# Mutating a minibinder against a PilZ domain-containing protein

The target is a PilZ domain-containing protein from Terrihabitans.

Target sequence: MDPADNKRRSPRMRTMKGASVILPGSASAFSCVMRNLSEHGALVELPSTIGIPGAVILQTQDGTLNRHCRVVWRTEVRLGLEFTD

Starting binder sequence: SPYEPIRVFDLKSGNLVVLERSRKTGKFYLNVADPDTMALSDENRVEITKKGSAKHIKELVKKNGLSSSDLKELEKAFDEFLKENPDIAKALAQ

In silico complex, binder last:
């Protein structure tokens, strides 16, 4: 293994968990798939990122994760989330 | 942000490479999301063109401390992405 292969200090794990993006101050929740998880953030995939505000709650269906997040960036179908709690 | 994220390359290592397009110039860039904050920072960004893509991907990998296996995976994924997205490939060639 190339020593450079391990330079990242915060390992990020590929995953495929059902989750919800919950909009604070609203009844709205959007189903998503959590594709990638680290200690400090997550990558989620949705059918569309239209209407997702800059602050959300990420909650996995299995109940193992419930975090307040800032949307750091987005594509049409992906959100890069930083945990803020 | 002056850069629009277009596509995420979710590498087996867990590193996230993001294709961005400048809102001002229309030029394309690759970036790497910070593993701690998810941030797409200016110091990690590398301009990418169609002709220079092999060089630019190597530069991205070196600049961001990615592995040789990440390099090989990204080269393959980027080539496949361009084949699947000819409009973007055309824009990158300009």
């Amino acid at each position: 293994m190339d020593p450079a292969d391990n330079k990242r200090r915060s390992p990020r794990m590929r995953t495929m968990k059902g989750a919800s993006v919950i909009l604070p101050g609203s009844a709205s929740a959007f189903s998503c798939v959590m594709r990638n998880l680290s200690e400090h953030g997550a990558l989620v995939e949705l059918p569309s990122t239209i209407g997702i505000p800059g602050a959300v709650i990420l909650q996995t269906q299995d109940g193992t994760l419930n975090r307040h997040c800032r949307v750091v960036w987005r594509t049409e179908v992906r959100l890069g989330l930083e945990f803020t709690d | 942000s002056p850069y629009e994220p277009i596509r995420v390359f979710d590498l087996k290592s867990g590193n996230l490479v993001v294709l961005e397009r400048s809102r001002k110039t229309g030029k394309f860039y690759l970036n790497v999301a910070d593993p701690d904050t998810m941030a797409l920072s200016d110091e990690n960004r590398v301009e990418i063109t169609k002709k220079g893509s092999a060089k630019h991907i190597k530069e991205l990998v070196k600049k961001n401390g990615l592995s040789s296996s990440d390099l090989k995976e990204l080269e393959k994924a980027f080539d496949e992405f361009l084949k699947e997205n000819p409009d973007i490939a055309k824009a990158l060639a300009q």

All structures and binding outcomes here are computed predictions, not measurements.

## S to N at position 67

The binder's loop residue S67 rests against the target's D5. What does a larger polar side chain do here?

Result: Predicted affinity is about the same, and the starting design stays. N67 only grazes the target's M1 and N6, and the binder's S68 loses its backbone hydrogen bond to target D5. These contacts seem to matter little.

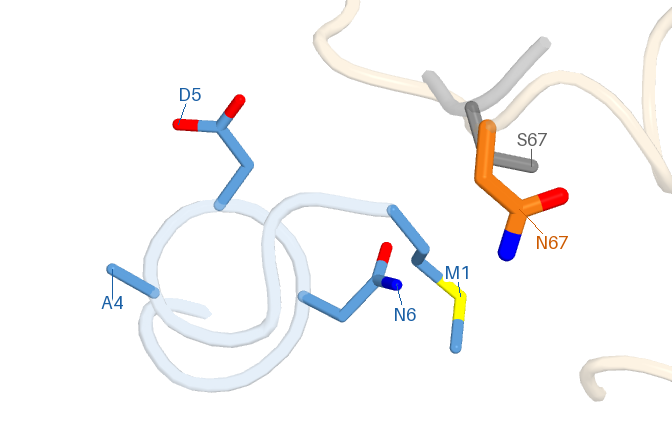
S to N at position 67 near target M1, A4, D5 and N6, with the old side chain gray, the new one orange and target residues blue. Throughout, dashed lines are the polar contacts of just the one model drawn; the text follows the consensus of the predictions, so the two can differ.

## A to M at position 39, L to A at position 40

In a binder loop, A39 brushes the target's V72 and L40 lies against its W73. What happens when the bulk shifts from one to the other?

Result: The mutant ranks far worse, with no reliable bound pose. Alanine probably leaves the tryptophan uncovered, though the methionine may also contribute.

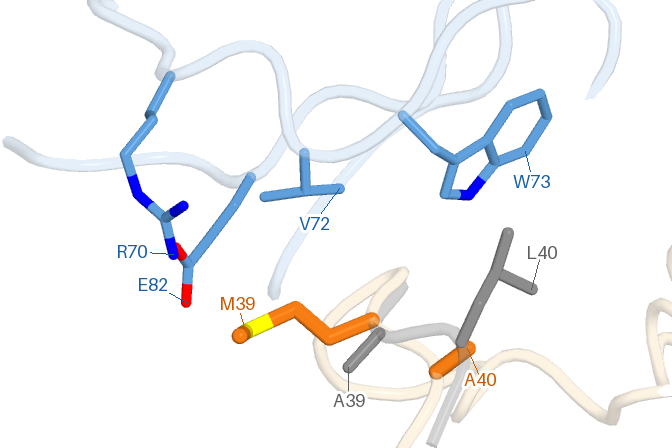
A to M at position 39 and L to A at position 40, near target V72 and W73.

## P to D at position 5, S to K at position 68

The binder's P5, in its first strand, sits against target W73 and R74. Its S68, in the second helix, makes a backbone hydrogen bond to target D5. How do charges fare at these sites?

Result: Computed binding goes down. The new aspartate hydrogen bonds to the backbone of target R74 but gives up the proline's packing, and the lysine finds no steady partner. Losing nonpolar contact with W73 is a plausible cost, but the two mutations cannot be separated.

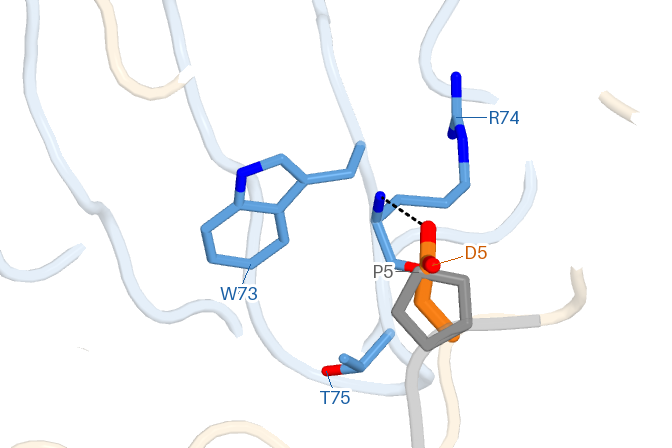
P to D at position 5, near target W73, R74 and T75.

## R to H at position 7

R7, in the binder's first strand, makes only glancing contact with target T75. Does a smaller, mostly neutral histidine matter?

Result: Predicted affinity rises, and this becomes the best design so far. The contacts do not explain why: H7 still just skims T75, while binder M38 loses contact with target L43 and binder S68 loses its hydrogen bond. Shedding positive charge may help near such an arginine-rich surface.

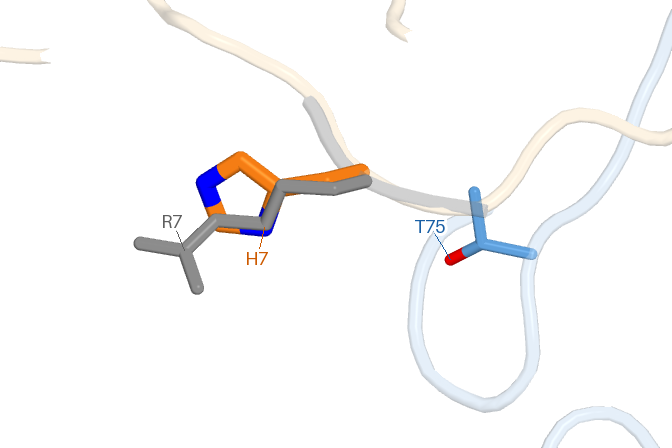
R to H at position 7, beside target T75.

## L to K at position 16, L to R at position 40

The binder's L16, in the second strand, nestles against target N36 and L43, while its L40 meets target W73. Can long, positive side chains stand in for these leucines?

Result: Computed binding drops sharply, and no convincing complex forms in the model. Both mutations put charge on nonpolar contacts, on a face already rich in arginine, and either could be responsible.

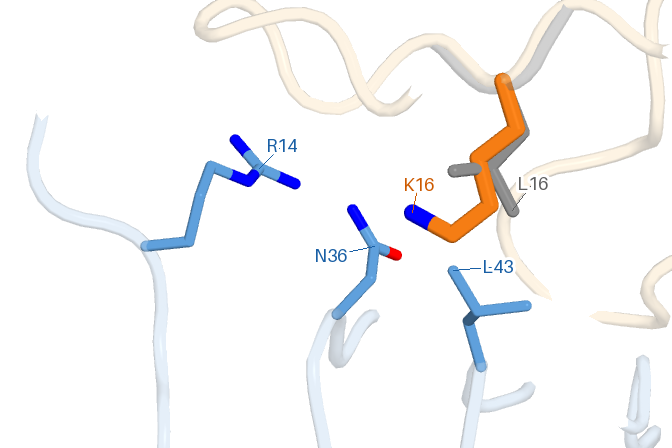
L to K at position 16, overlaid on the earlier pose near target R14, N36 and L43.

## I to M at position 6, A to I at position 39

The binder's I6, in the first strand, lightly touches target T75, and its A39 is at the edge of target V72. What do methionine and isoleucine change?

Result: The mutant ranks lower. I39 now presses against V72, and M6 remains marginal to T75. The added packing brings no net benefit, perhaps because the strand misses its beta-branched isoleucine.

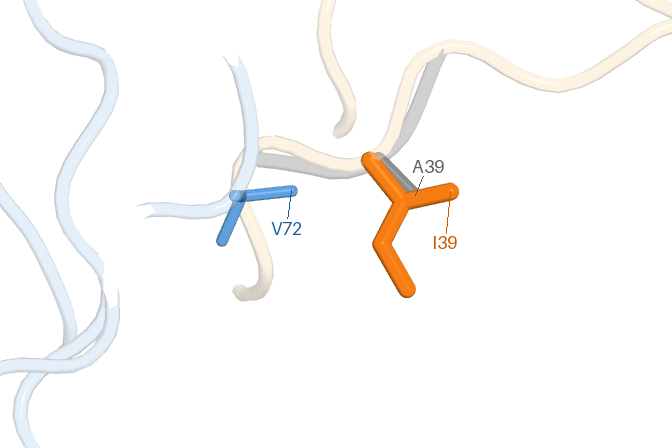
A to I at position 39, beside target V72.

## I to M at position 6, T to N at position 37

The same methionine replaces the binder's I6 near target T75, now paired with a mutation of loop residue T37, which grazes target V72 and E82. How does this pair do?

Result: Predicted affinity is lower, even though N37 settles against E82 and binder D34 gains a backbone hydrogen bond to target R12. Suspicion falls on the methionine shared with the previous mutant, although neither tests it alone.

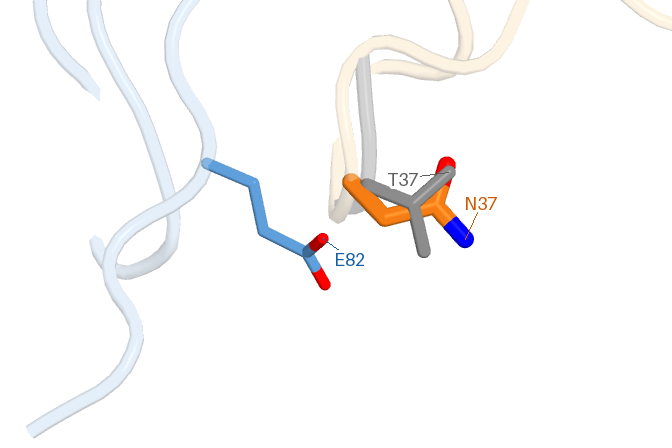
T to N at position 37, beside target E82.

## A to F at position 39, L to F at position 40

The binder's A39 lies near target V72, and its L40 against target W73. How do two aromatic rings fit here?

Result: This mutant ranks much worse and cannot be placed on the target with confidence. Hydrophobicity alone appears insufficient. The rings may crowd the site or distort the loop.

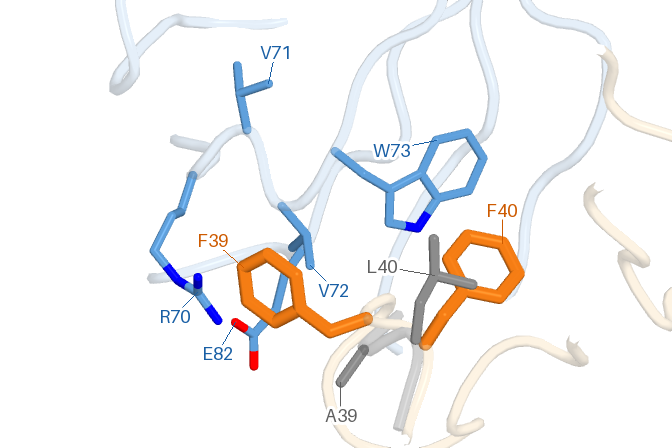
A to F at position 39 and L to F at position 40, overlaid on the earlier pose near target V72 and W73.

## N to D at position 15, G to D at position 52

Neither N15, in the binder's second strand, nor G52, in a loop, has a lasting target contact. What do two added negative charges do?

Result: Computed binding goes up, and both mutations join the best design so far. D15 forms a salt bridge with target R8, D52 stays out of contact, and binder D10 loses a hydrogen bond to target N36. The bridge is the most visible explanation, but overall charge could also contribute.

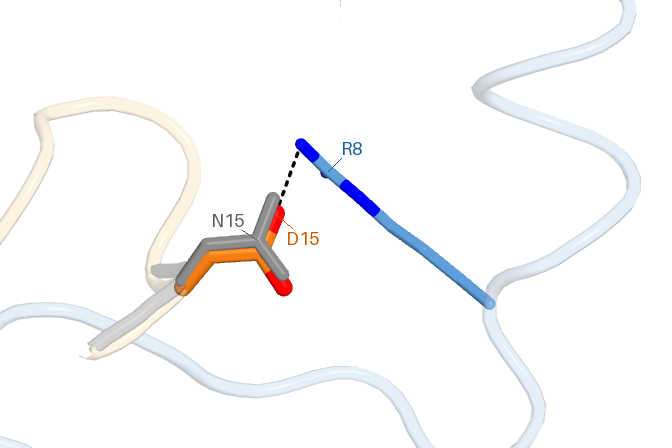
N to D at position 15, beside target R8.

## A to E at position 89

A89, in the binder's third helix, has no steady contact with the target. Does negative charge matter here?

Result: Predicted affinity is essentially unchanged, and the mutation is not kept. E89 finds no partner either, suggesting that an acid's placement counts for more than its charge alone.

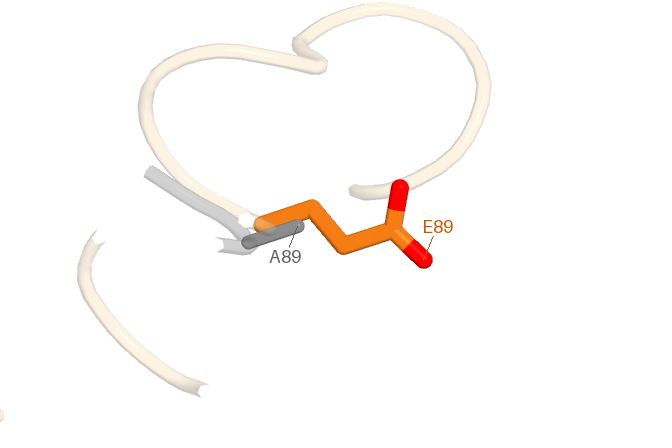
A to E at position 89, with no target residue close enough to draw.

## L to S at position 40

This time the binder's L40, lying against target W73, is mutated alone. Can a small polar residue take its place?

Result: Predicted affinity falls steeply, with no dependable pose. Losing this leucine is enough by itself, which could account for the earlier mutants carrying alanine, arginine or phenylalanine here. Its size and aliphatic shape probably both suit W73.

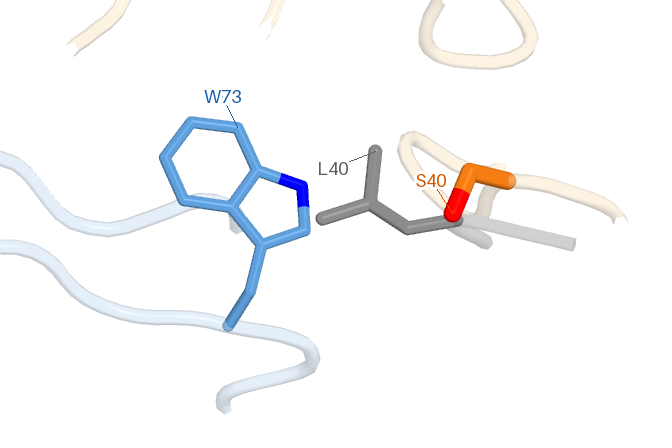
L to S at position 40, beside target W73.

## P to Y at position 35

The binder's loop residue P35 now only brushes target S10, R12, S38 and H40. What comes of a large aromatic side chain?

Result: The mutant ranks about level and is not carried forward. Y35 leans on S10 and R12 and makes a backbone hydrogen bond to R12. Those contacts may merely offset the loss of proline's rigidity.

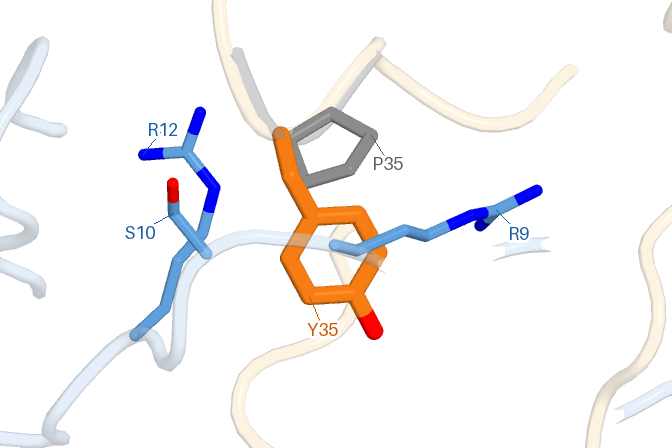
P to Y at position 35, near target R9, S10 and R12.

## A to P at position 33, H to N at position 56

The binder's loop residue A33 makes a backbone hydrogen bond to target R12, while H56, in its first helix, has no regular target contact. How do proline and asparagine compare?

Result: Predicted affinity is higher, so both mutations enter the best design so far. P33 lies against target W73, and N56 remains out of contact. Binder D10 switches a salt bridge from target R14 to R78, binder P35 meets target P11, and binder D36 gains a backbone hydrogen bond to target S38, though binder M38 loses target V72. Proline may stiffen the loop while covering W73, but its effect is not isolated.

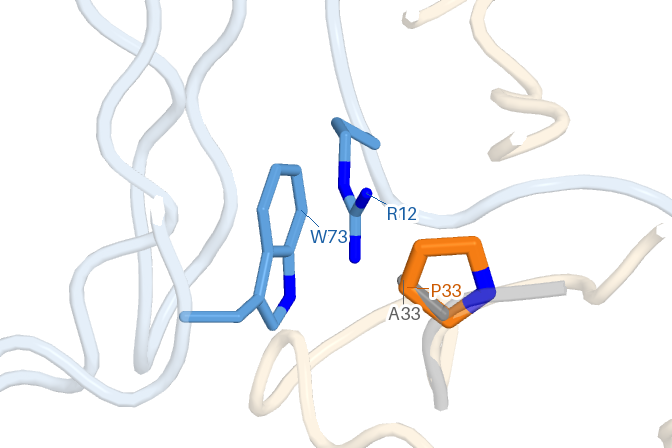
A to P at position 33, near target R12 and W73.

## I to Q at position 6, D to N at position 36

The binder's I6 skims target T75. Its D36 hydrogen bonds with the target's S38, E39, H40 and G41. What happens with amides at both positions?

Result: The mutant ranks worse. Q6 still hardly reaches T75, and N36 of the binder keeps only its contacts with H40. Binder D10 also loses its bridge to target R78. A carboxylate probably accepts this loop's hydrogen bonds better, though position 6 may share the blame.

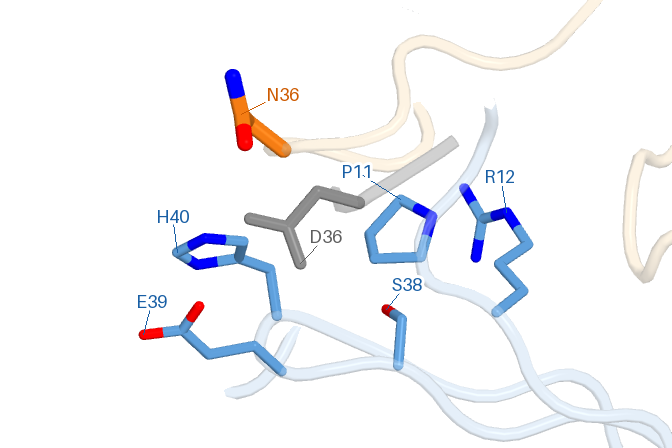
D to N at position 36, near target S38, E39 and H40.

## V to K at position 8

V8, in the binder's first strand, tucks against target W73 and R78. How does lysine fare there?

Result: Computed binding goes far down, leaving no trustworthy pose. Lysine likely disrupts the snug nonpolar fit at W73 while bringing positive charge next to R78.

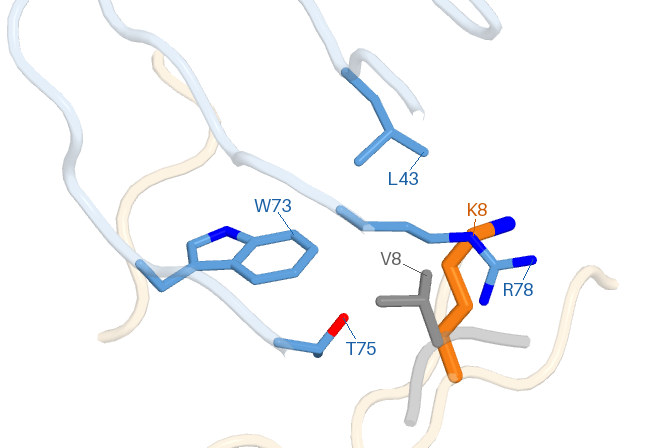
V to K at position 8, near target L43, W73, T75 and R78.

## D to Y at position 10, L to E at position 16

The binder's D10, in the first strand, forms salt bridges with target R35 and R78, and its L16 rests on target R12 and L43. What if the acid and the hydrophobic residue trade roles?

Result: Predicted affinity is much lower, despite new contacts. Y10 lies against target R35, L43 and R78 and hydrogen bonds to R78. E16 forms a salt bridge with target R12 and a hydrogen bond with target N36, while touching L43. These probably fail to repay the lost bridges and the charge placed against a leucine, though each mutation's share is unknown.

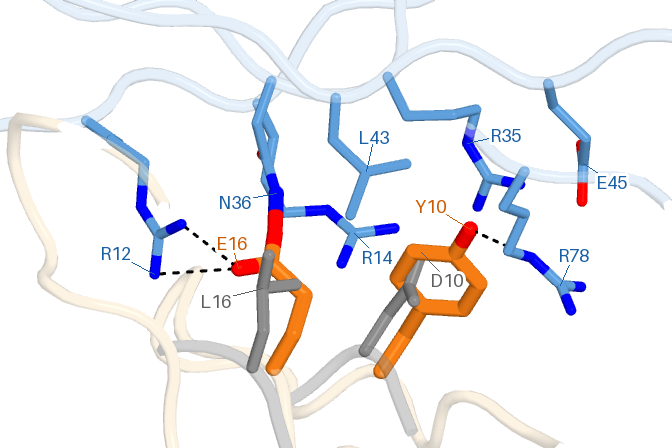
D to Y at position 10 and L to E at position 16, near target R12, R35, N36, L43 and R78.

## I to A at position 6

The binder's I6, on the fringe of target T75, is now mutated alone. Does trimming it matter?

Result: The mutant ranks lower. A6 still grazes T75, but binder D36 loses hydrogen bonds to target S38, E39 and H40. With methionine and glutamine also appearing only in lower-ranked mutants, isoleucine may support the binder's own structure.

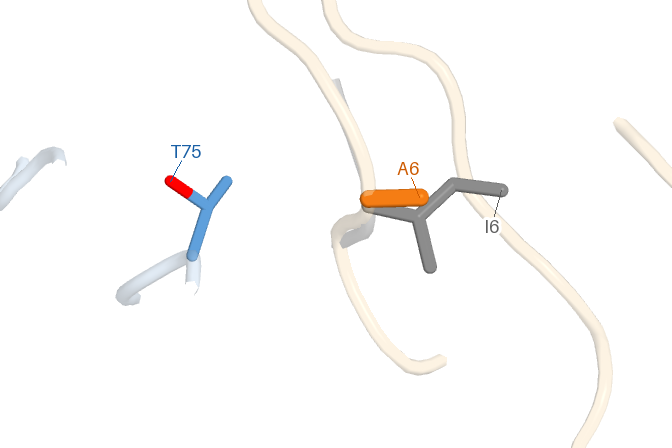
I to A at position 6, beside target T75.

## The best design

The overall best carries R to H at position 7, N to D at position 15, A to P at position 33, G to D at position 52 and H to N at position 56. It ranks far better than the start, with a confidently predicted interface.

Final binder sequence: SPYEPIHVFDLKSGDLVVLERSRKTGKFYLNVPDPDTMALSDENRVEITKKDSAKNIKELVKKNGLSSSDLKELEKAFDEFLKENPDIAKALAQ

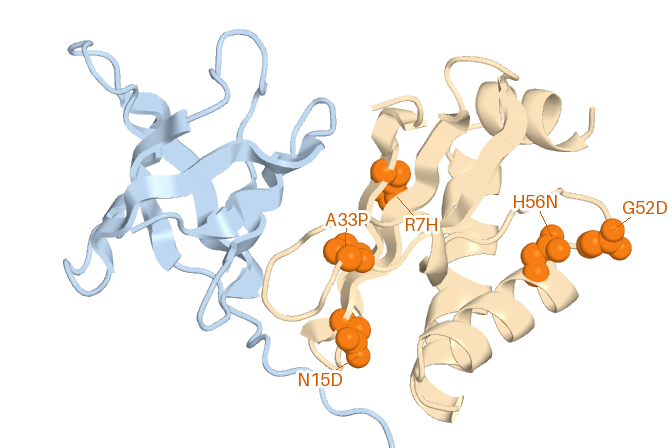
The final complex, with the target pale blue, the binder pale orange and side chains that differ from the start as orange spheres.

## What this target wants

The predictions favor compact nonpolar side chains around target W73, supplied by the binder's P5, V8, V18, P33, M38 and L40. The evidence is clearest for V8 and L40, where single mutations abolish a reliable pose. Binder M38 also reaches across target L43 and G80 and makes a backbone hydrogen bond to W73, while binder L16 covers L43.

Around this core, they favor well-placed aspartates: binder D10 facing target R35 and R78, binder D15 facing target R8, and binder D36 at the target's S38 to G41 stretch. Several of these preferences rest on paired mutations.

They also favor keeping isoleucine at binder position 6 and choosing histidine over arginine at position 7. Avoid charged or small polar residues in the nonpolar core, and do not count on extra contacts alone to raise predicted affinity.